Designing a nanobody against acylphosphatase

Target, acylphosphatase: MFRIHVMVSGDVQGVWFRISTQDKANELGLTGWVKNLFSNAVEIVAEGDMDNLALLAGWLQDGPPNATVDKISIEWEEKEESEFSSFEIHR

Starting nanobody, numbered sequentially along the chain: QVQLVESGGGSVQAGGSLRLSCAASGYAFSKFDMGWFRQAPGKEREGVAALNRKTGDTYYADSVKGRFTVSLDNAKNTVYLQMNSLKPEDTALYYCAAGIFTNDGSLRAKFYPYWGQGTQVTVSA

A model of the two together, with the target as the first chain:
């Protein structure tokens, strides 16, 4: 199983980004969290199967319809077990 | 699932050319940026070239700039590395990789979850 740590910046706050990410993660059976940062960025941590994480990563490049993603970075880490039981919105 | 298969490696004399191909498959290929990495015996794996799918921008290590060209054929889901003016120090196992990066991360392996098995390039003096 894998973890991704994602930073998304652009016009990504106030456009339902966090709720949409939670919906997508739940659809893909992924756990973790999403939160707004004080900067104009959204931070995501997700865990699960590598191929489902890749689908989430692909979706995050565009985000929900009203978002504009200027930059995205995604770091990958292999994990033995998940640290999360659900996908939550923080803050 | 993303799968990457390199081809086009081989032996060539210094000054020669080779073109590496990386056939990509899987449902996420169109969303991923592509990179080429290499590893010589006893050395760390290093980024060689990368292409950002969203912008079309290309990136090169200083050691290959002007000699190597990365390109992408979306219709064939294939990325290429054209290697010209090859030198003995280009001898390495070359890997195709797929991931998502920003400009400053384009040649950093930690942004690439998917890797091919590699194709050997040997450049003799």
């Amino acid at each position: 199983m894998f973890r991704i740590h994602v930073m998304v910046s652009g016009d990504v706050q106030g456009v339902w980004f966090r709720i949409s990410t939670q919906d997508k993660a739940n659809e893909l059976g992924l756990t973790g969290w999403v939160k707004n940062l004080f900067s104009n960025a959204v931070e995501i941590v997700a865990e699960g199967d590598m191929d489902n994480l890749a689908l989430l990563a692909g979706w995050l490049q565009d985000g929900p319809p009203n978002a504009t993603v200027d930059k995205i970075s995604i770091e990958w880490e292999e994990k033995e077990e998940s640290e999360f039981s659900s996908f939550e919105i923080h803050r | 699932q993303v799968q990457l298969v390199e081809s086009g490696g081989g032996s060539v004399q210094a000054g020669g050319s080779l073109r590496l191909s990386c056939a990509a498959s899987g449902y996420a290929f169109s969303k991923f940026d592509m990179g080429w990495f290499r590893q010589a015996p006893g050395k760390e794996r290093e980024g060689v070239a990368a292409l950002n799918r969203k912008t079309g921008d290309t990136y090169y290590a200083d050691s290959v700039k002007g000699r190597f060209t990365v390109s992408l054929d979306n219709a064939k889901n294939t990325v290429y590395l054209q290697m010209n003016s090859l030198k003995p120090e280009d001898t390495a196992l070359y890997y195709c990789a797929a991931g998502i990066f920003t400009n400053d991360g384009s040649l950093r392996a930690k942004f690439y979850p998917y890797w091919g098995q590699g194709t050997q390039v040997t450049v003799s003096a």

All structures and binding effects described here are computed predictions rather than measurements.

Trial 1. The binder's A28, in CDR1, grazes target A54, while in CDR3 K110 forms a salt bridge with target E75 and P113 rests on target W76. What do A28T, K110M and P113T do together? Prediction: The variant ranks worse than the starting design, which remains the running best. It cannot be placed reliably on the target, so its contacts are unknown. Losing the charge opposite E75 may matter, but the three effects cannot be separated.

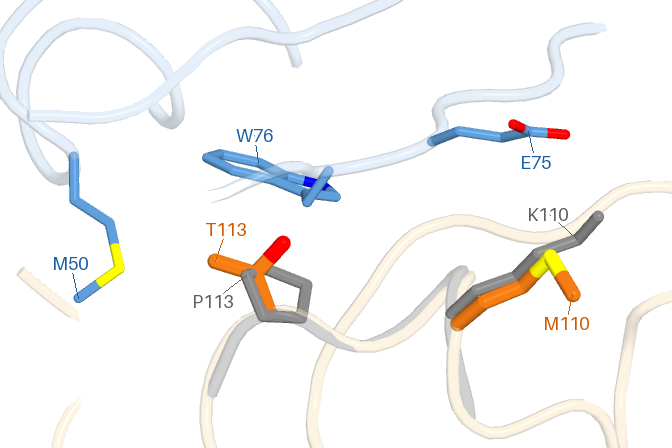
K110M and P113T are overlaid on the earlier pose near target M50, E75 and W76, with old side chains gray, new ones orange and target residues blue. Each close-up shows one of several predicted models, with close polar atoms joined by dashes; a bond that most other predictions lack is treated as absent in the text.

Trial 2. In CDR3, binder I100 lies against target A57 and Q61 on a helix and I74 on a strand. How does a swap of isomers, I100L, fare? Prediction: It is predicted to be deleterious and is dropped. No dependable pose emerges. Leucine keeps the size and hydrophobicity but moves the branch point, which suggests that shape matters here.

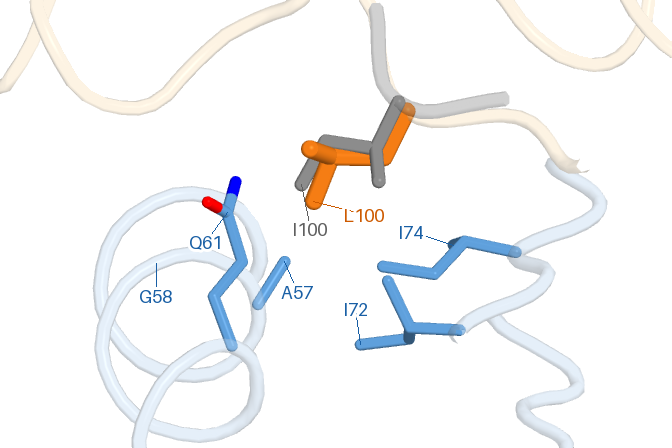
I100L is shown with target A57, G58, Q61, I72 and I74.

Trial 3. Binder Y114, in CDR3, contacts target M50 and A54 and hydrogen bonds to target D51. What follows from Y114D? Prediction: The design ranks worse, so tyrosine stays. The new contacts are uncertain, but aspartate probably leaves a nonpolar patch uncovered while bringing a negative charge close to that of D51.

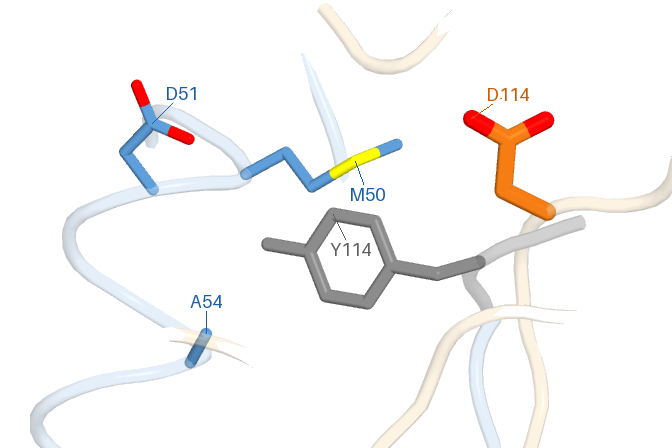
Y114D is shown with target M50, D51 and A54.

Trial 4. Binder A109 belongs to CDR3 but has no consistent contact with the target. Does A109R change anything? Prediction: The mutation is predicted to be neutral and is not kept. Arginine finds no lasting partner either, presumably because this position lies outside the contact surface.

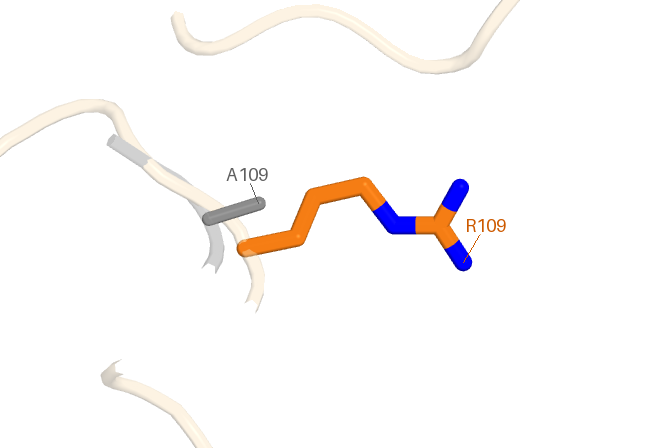
A109R is shown with no target residue near enough to draw.

Trial 5. Binder Y27, in CDR1, leans on target L55, binder K110 pairs with target E75, and binder Y114 meets target M50, D51 and A54. What is the effect of combining Y27R, K110Y and Y114H? Prediction: The combination ranks worse and is set aside. Its placement is unresolved. Giving up a salt bridge and two tyrosine contacts could be costly, though no single mutation can be blamed.

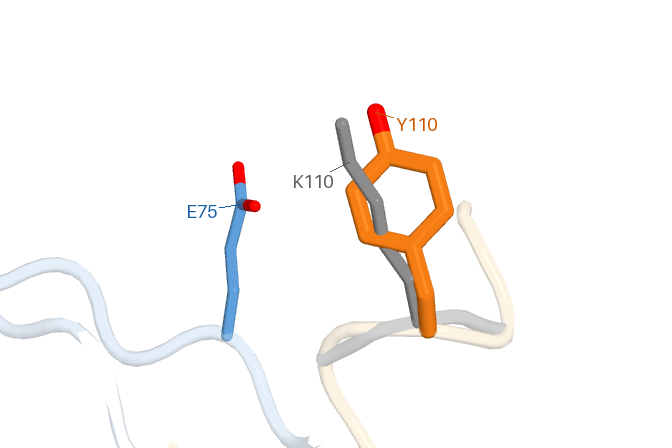
K110Y is overlaid on the earlier pose beside target E75.

Trial 6. What happens when Y27I alone replaces the binder ring that lies against target L55? Prediction: A deleterious effect is predicted, and Y27 is retained. The variant has no trustworthy pose. One reading is that hydrophobicity is not enough, and that a short, branched side chain lacks the reach or flat face of tyrosine.

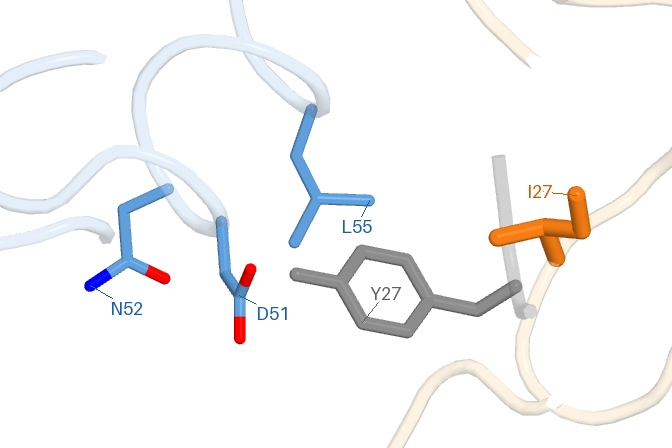
Y27I is shown with target D51, N52 and L55.

Trial 7. Binder Y114 covers target M50 and A54 and forms a hydrogen bond with target D51. What comes of removing its hydroxyl through Y114F? Prediction: The variant ranks about the same, leaving the running best unchanged. Its contacts cannot be assigned with confidence, but the contrast with Y114D suggests that the ring matters more than the hydroxyl.

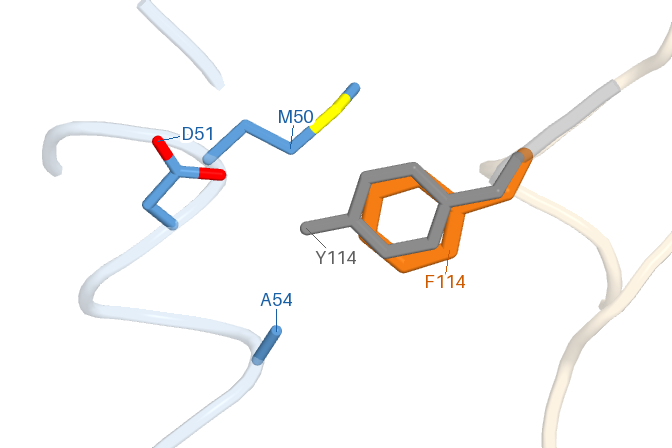
Y114F is shown with target M50, D51 and A54.

Trial 8. In CDR2, binder K54 hydrogen bonds to the backbone of target Q61 and V69. Binder P113 touches target W76, and binder Y114 touches target M50, D51 and A54. How do K54I, P113V and Y114P fare as a set? Prediction: They rank worse and are discarded. No clear binding arrangement is found. The loss of the lysine amine, the loss of the ring and a loop reshaped by the shifted proline are all possible causes.

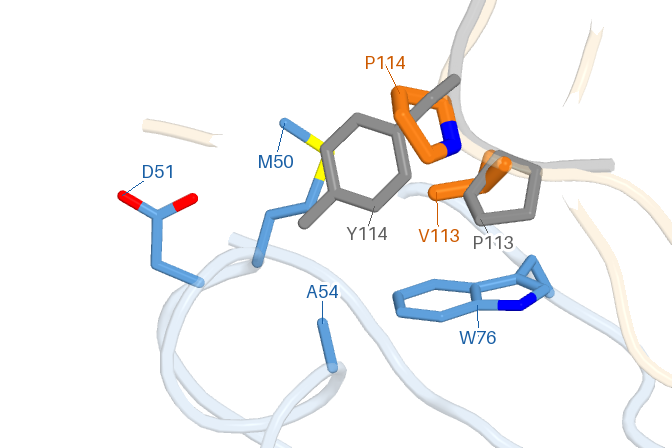
P113V and Y114P are shown with target M50, D51, A54 and W76.

Trial 9. Binder T55, also in CDR2, makes no persistent contact with the target. What does T55S do? Prediction: It is predicted to be neutral, and threonine stays. Serine likewise has no regular partner, so the deleted methyl group probably contributes little to the interface.

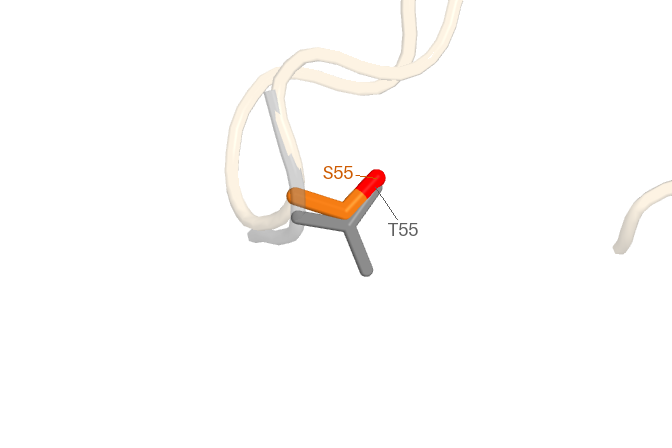
T55S is shown with no target residue near enough to draw.

Trial 10. Binder K54 reaches the backbone of target Q61 and V69. How does the design respond to K54L by itself? Prediction: It ranks worse, so lysine is kept. The pose is uncertain, but a leucine side chain cannot donate hydrogen bonds to backbone carbonyls. That is a plausible cost, and it would apply equally to the isoleucine in trial 8.

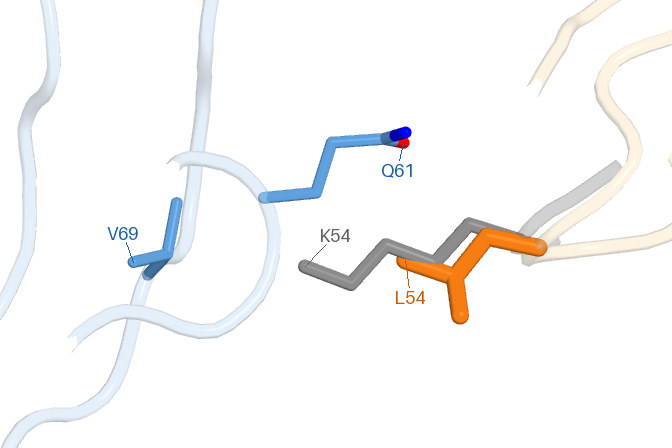
K54L is overlaid on the earlier pose beside target Q61 and V69.

Trial 11. Binder F32, in CDR1, contacts target A54, binder I100 sits among target A57, Q61 and I74, and binder P113 rests on target W76. What results from F32W, I100M and P113G? Prediction: The design ranks far better and becomes the running best, with all three mutations carried forward. W32 spans target A54 and W76. M100 keeps the old partners, adds target I72 and forms a backbone-to-backbone hydrogen bond with I74, while G113 only brushes target M50 and W76. Contact with target S73 largely shifts from binder T102 to binder F111. Flexible methionine may let the loop settle against the strand, and glycine may make room for the larger tryptophan, but the credit belongs to the set.

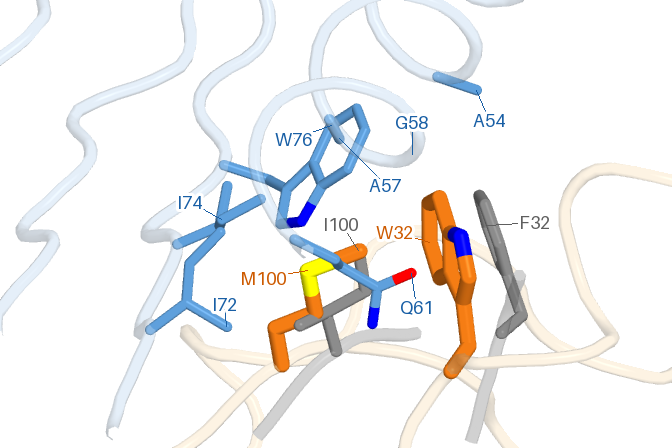
I100M and F32W are shown with target A54, A57, G58, Q61, I72, I74 and W76.

Trial 12. Binder K31 makes a backbone hydrogen bond to target Q61 and a salt bridge with target D62. In CDR3, binder F101 skims target I72 and S73, and binder Y112 skims target W76. Where do K31P, F101R and Y112M leave the design? Prediction: It ranks far worse than the new running best and is dropped. No reliable pose is obtained. Proline removes the charge facing D62 and may distort CDR1, although the other two mutations could also contribute.

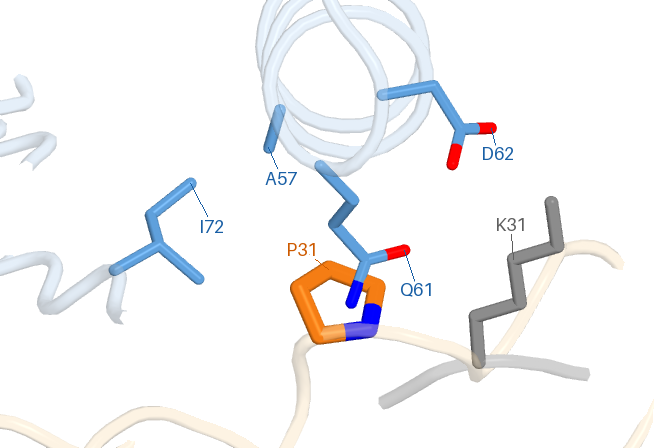
K31P is overlaid on the earlier pose near target A57, Q61, D62 and I72.

Trial 13. Binder K31 engages target Q61 and D62, binder W32 covers target A54 and W76, and binder M100 contacts target A57, Q61, I72 and I74. What about K31H, W32Q and M100L? Prediction: The set is predicted to be strongly deleterious and is not adopted. Its contacts are undetermined. The result fits the poor showing of leucine in trial 2, but a weakened charge pair and a missing indole ring are equally plausible causes.

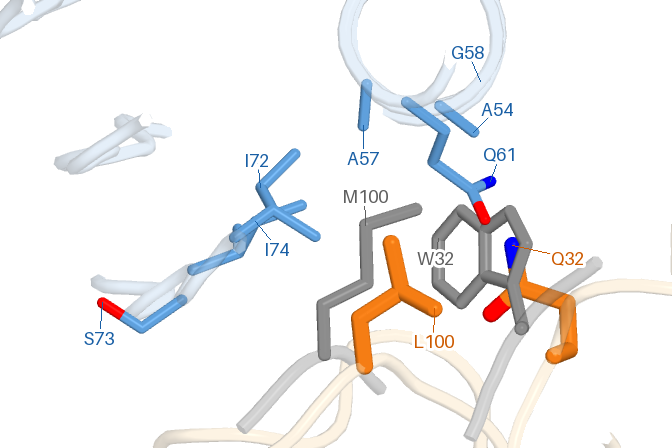
M100L and W32Q are shown with target A54, A57, G58, Q61, I72, S73 and I74.

Trial 14. Binder G113 makes only glancing contact with target M50 and W76. What happens when G113E gives it a side chain? Prediction: The variant ranks far worse, and glycine stays. Without a credible pose, the reason is tentative: glutamate may crowd a charge into nonpolar surroundings, or the loop may need a backbone shape that glycine adopts more easily.

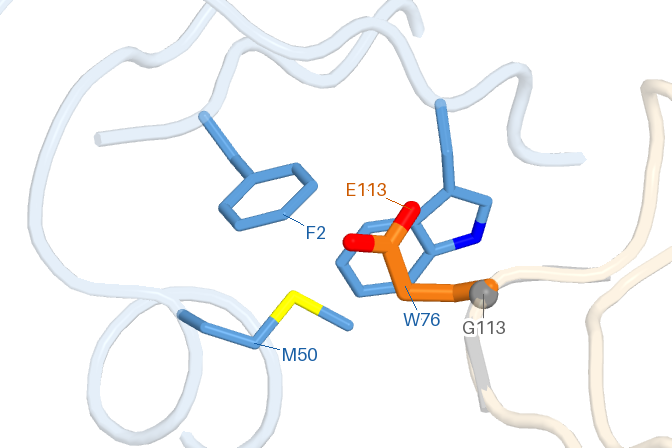
G113E is overlaid on the earlier pose near target F2, M50 and W76.

Trial 15. Binder F111, in CDR3, lies across target S73 and E75 on the strand. How does F111T compare? Prediction: It ranks worse and is not kept. Threonine merely grazes target I74 and W76. Binder K110 loses its contact and salt bridge with E75, which pairs with binder R108 instead. The ring thus seems both to cover the strand and to help position the neighboring lysine.

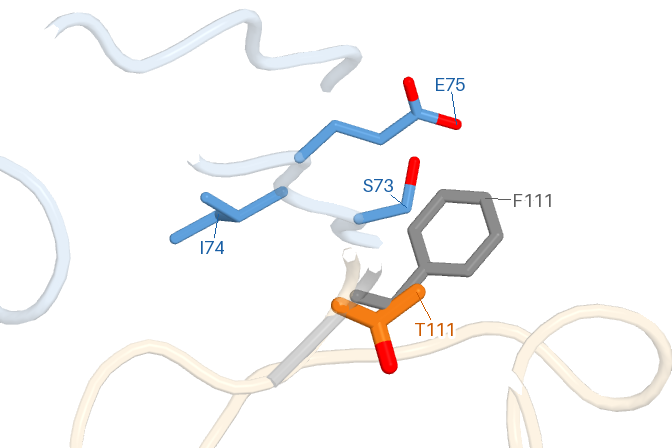
F111T is shown with target S73, I74 and E75.

Trial 16. Binder M100 meets target A57, Q61, I72 and I74, binder F111 covers target S73 and E75, and binder G113 brushes target M50 and W76. What does enlarging all three through M100F, F111Y and G113A do? Prediction: The combination is predicted to be deleterious, so the running best stands. F100 adds target S73, Y111 adds target I74 and a hydrogen bond to E75, and A113 presses on W76. Binder K31, however, loses its backbone hydrogen bond to Q61. The extra bulk may shift the binder, since the added contacts alone do not explain the result.

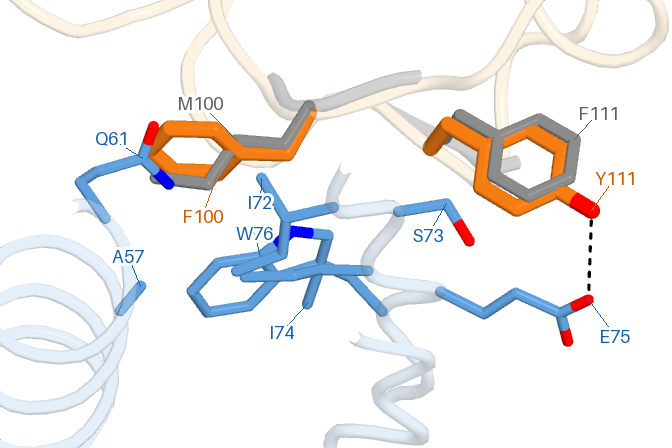
M100F and F111Y are shown with target A57, Q61, I72, S73, I74, E75 and W76.

Trial 17. Binder F101 and T102 lightly touch target I72 and S73, and T102 also grazes target K71. Binder K110 lies along target E75, forms a salt bridge with it and shares a backbone hydrogen bond with target W76. What follows from F101Y, T102V and K110S? Prediction: The design ranks far worse and is set aside. Y101 keeps the light contacts, and V102 has no lasting ones. S110 retains the backbone bond and hydrogen bonds to E75, whose salt bridge passes to binder R108, while binder F111 loses target S73. As in trial 15, R108 may be a poor substitute for K110, though K110S is not tested alone.

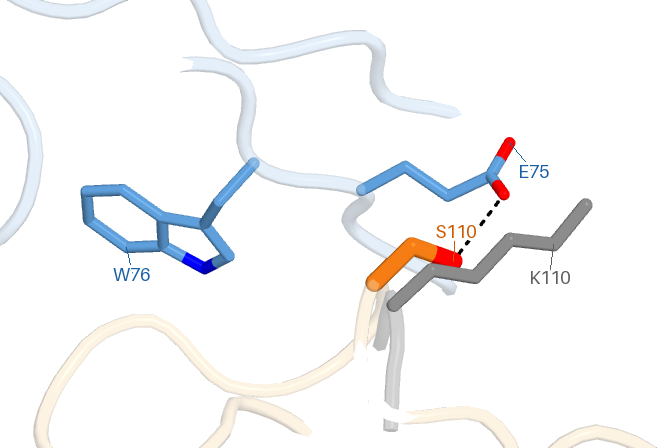
K110S is shown with target E75 and W76.

Trial 18. Binder Y114 still contacts target M50 and A54 and hydrogen bonds to target D51. What does Y114F do in the present running best? Prediction: It is predicted to be beneficial and is carried forward. F114 gives up the hydrogen bond, keeps M50 and A54 and gains target W76, while binder W32 gains target A57. The same mutation is neutral in trial 7, so the mutations of trial 11 probably create a setting in which the plain ring fits more closely.

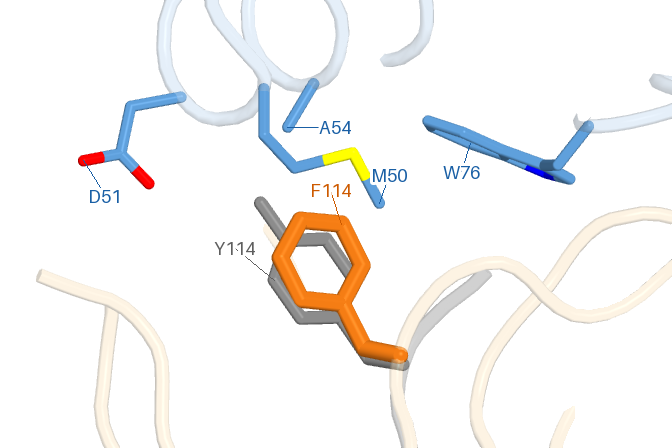
Y114F is shown with target M50, D51, A54 and W76.

The overall best design carries F32W, I100M, P113G and Y114F. It ranks far better than the start, and its interface is predicted with confidence.

Final sequence: QVQLVESGGGSVQAGGSLRLSCAASGYAFSKWDMGWFRQAPGKEREGVAALNRKTGDTYYADSVKGRFTVSLDNAKNTVYLQMNSLKPEDTALYYCAAGMFTNDGSLRAKFYGFWGQGTQVTVSA

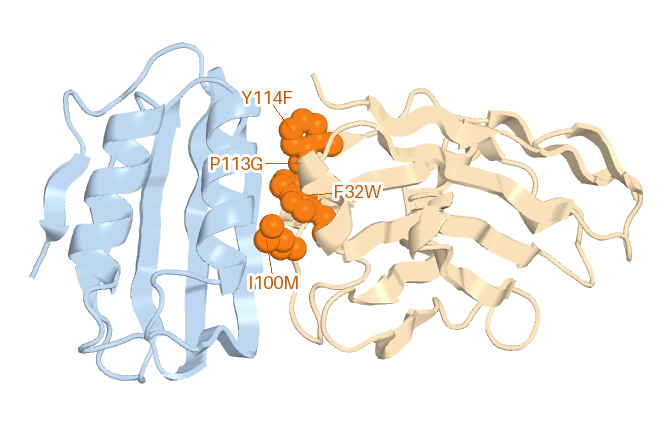
The final complex is shown with the target pale blue, the binder pale orange and the side chains that differ from the start as orange spheres.

The predictions favor a binder that covers the nonpolar surface between this target's helix and strand. Tryptophan at binder position 32 and phenylalanine at 114 together cover target M50, A54, A57 and W76, with glycine alongside at 113. Flexible methionine at binder position 100 reaches target A57, Q61, I72 and I74, and phenylalanine at 111 lies over the strand. Around this core, binder K31 and K110 pair with target D62 and E75, and the backbones of binder M100 and K110 hydrogen bond to those of target I74 and W76.

The predictions disfavor acidic side chains at binder positions 113 and 114, leucine at 100 and threonine at 111, as well as enlarging 100, 111 and 113 together. In the starting design they also disfavor aliphatic replacements for binder Y27 and K54. Every variant that replaces binder K31 or K110 ranks worse, though always alongside other mutations, while the mutations tried at binder positions 55 and 109 make little predicted difference.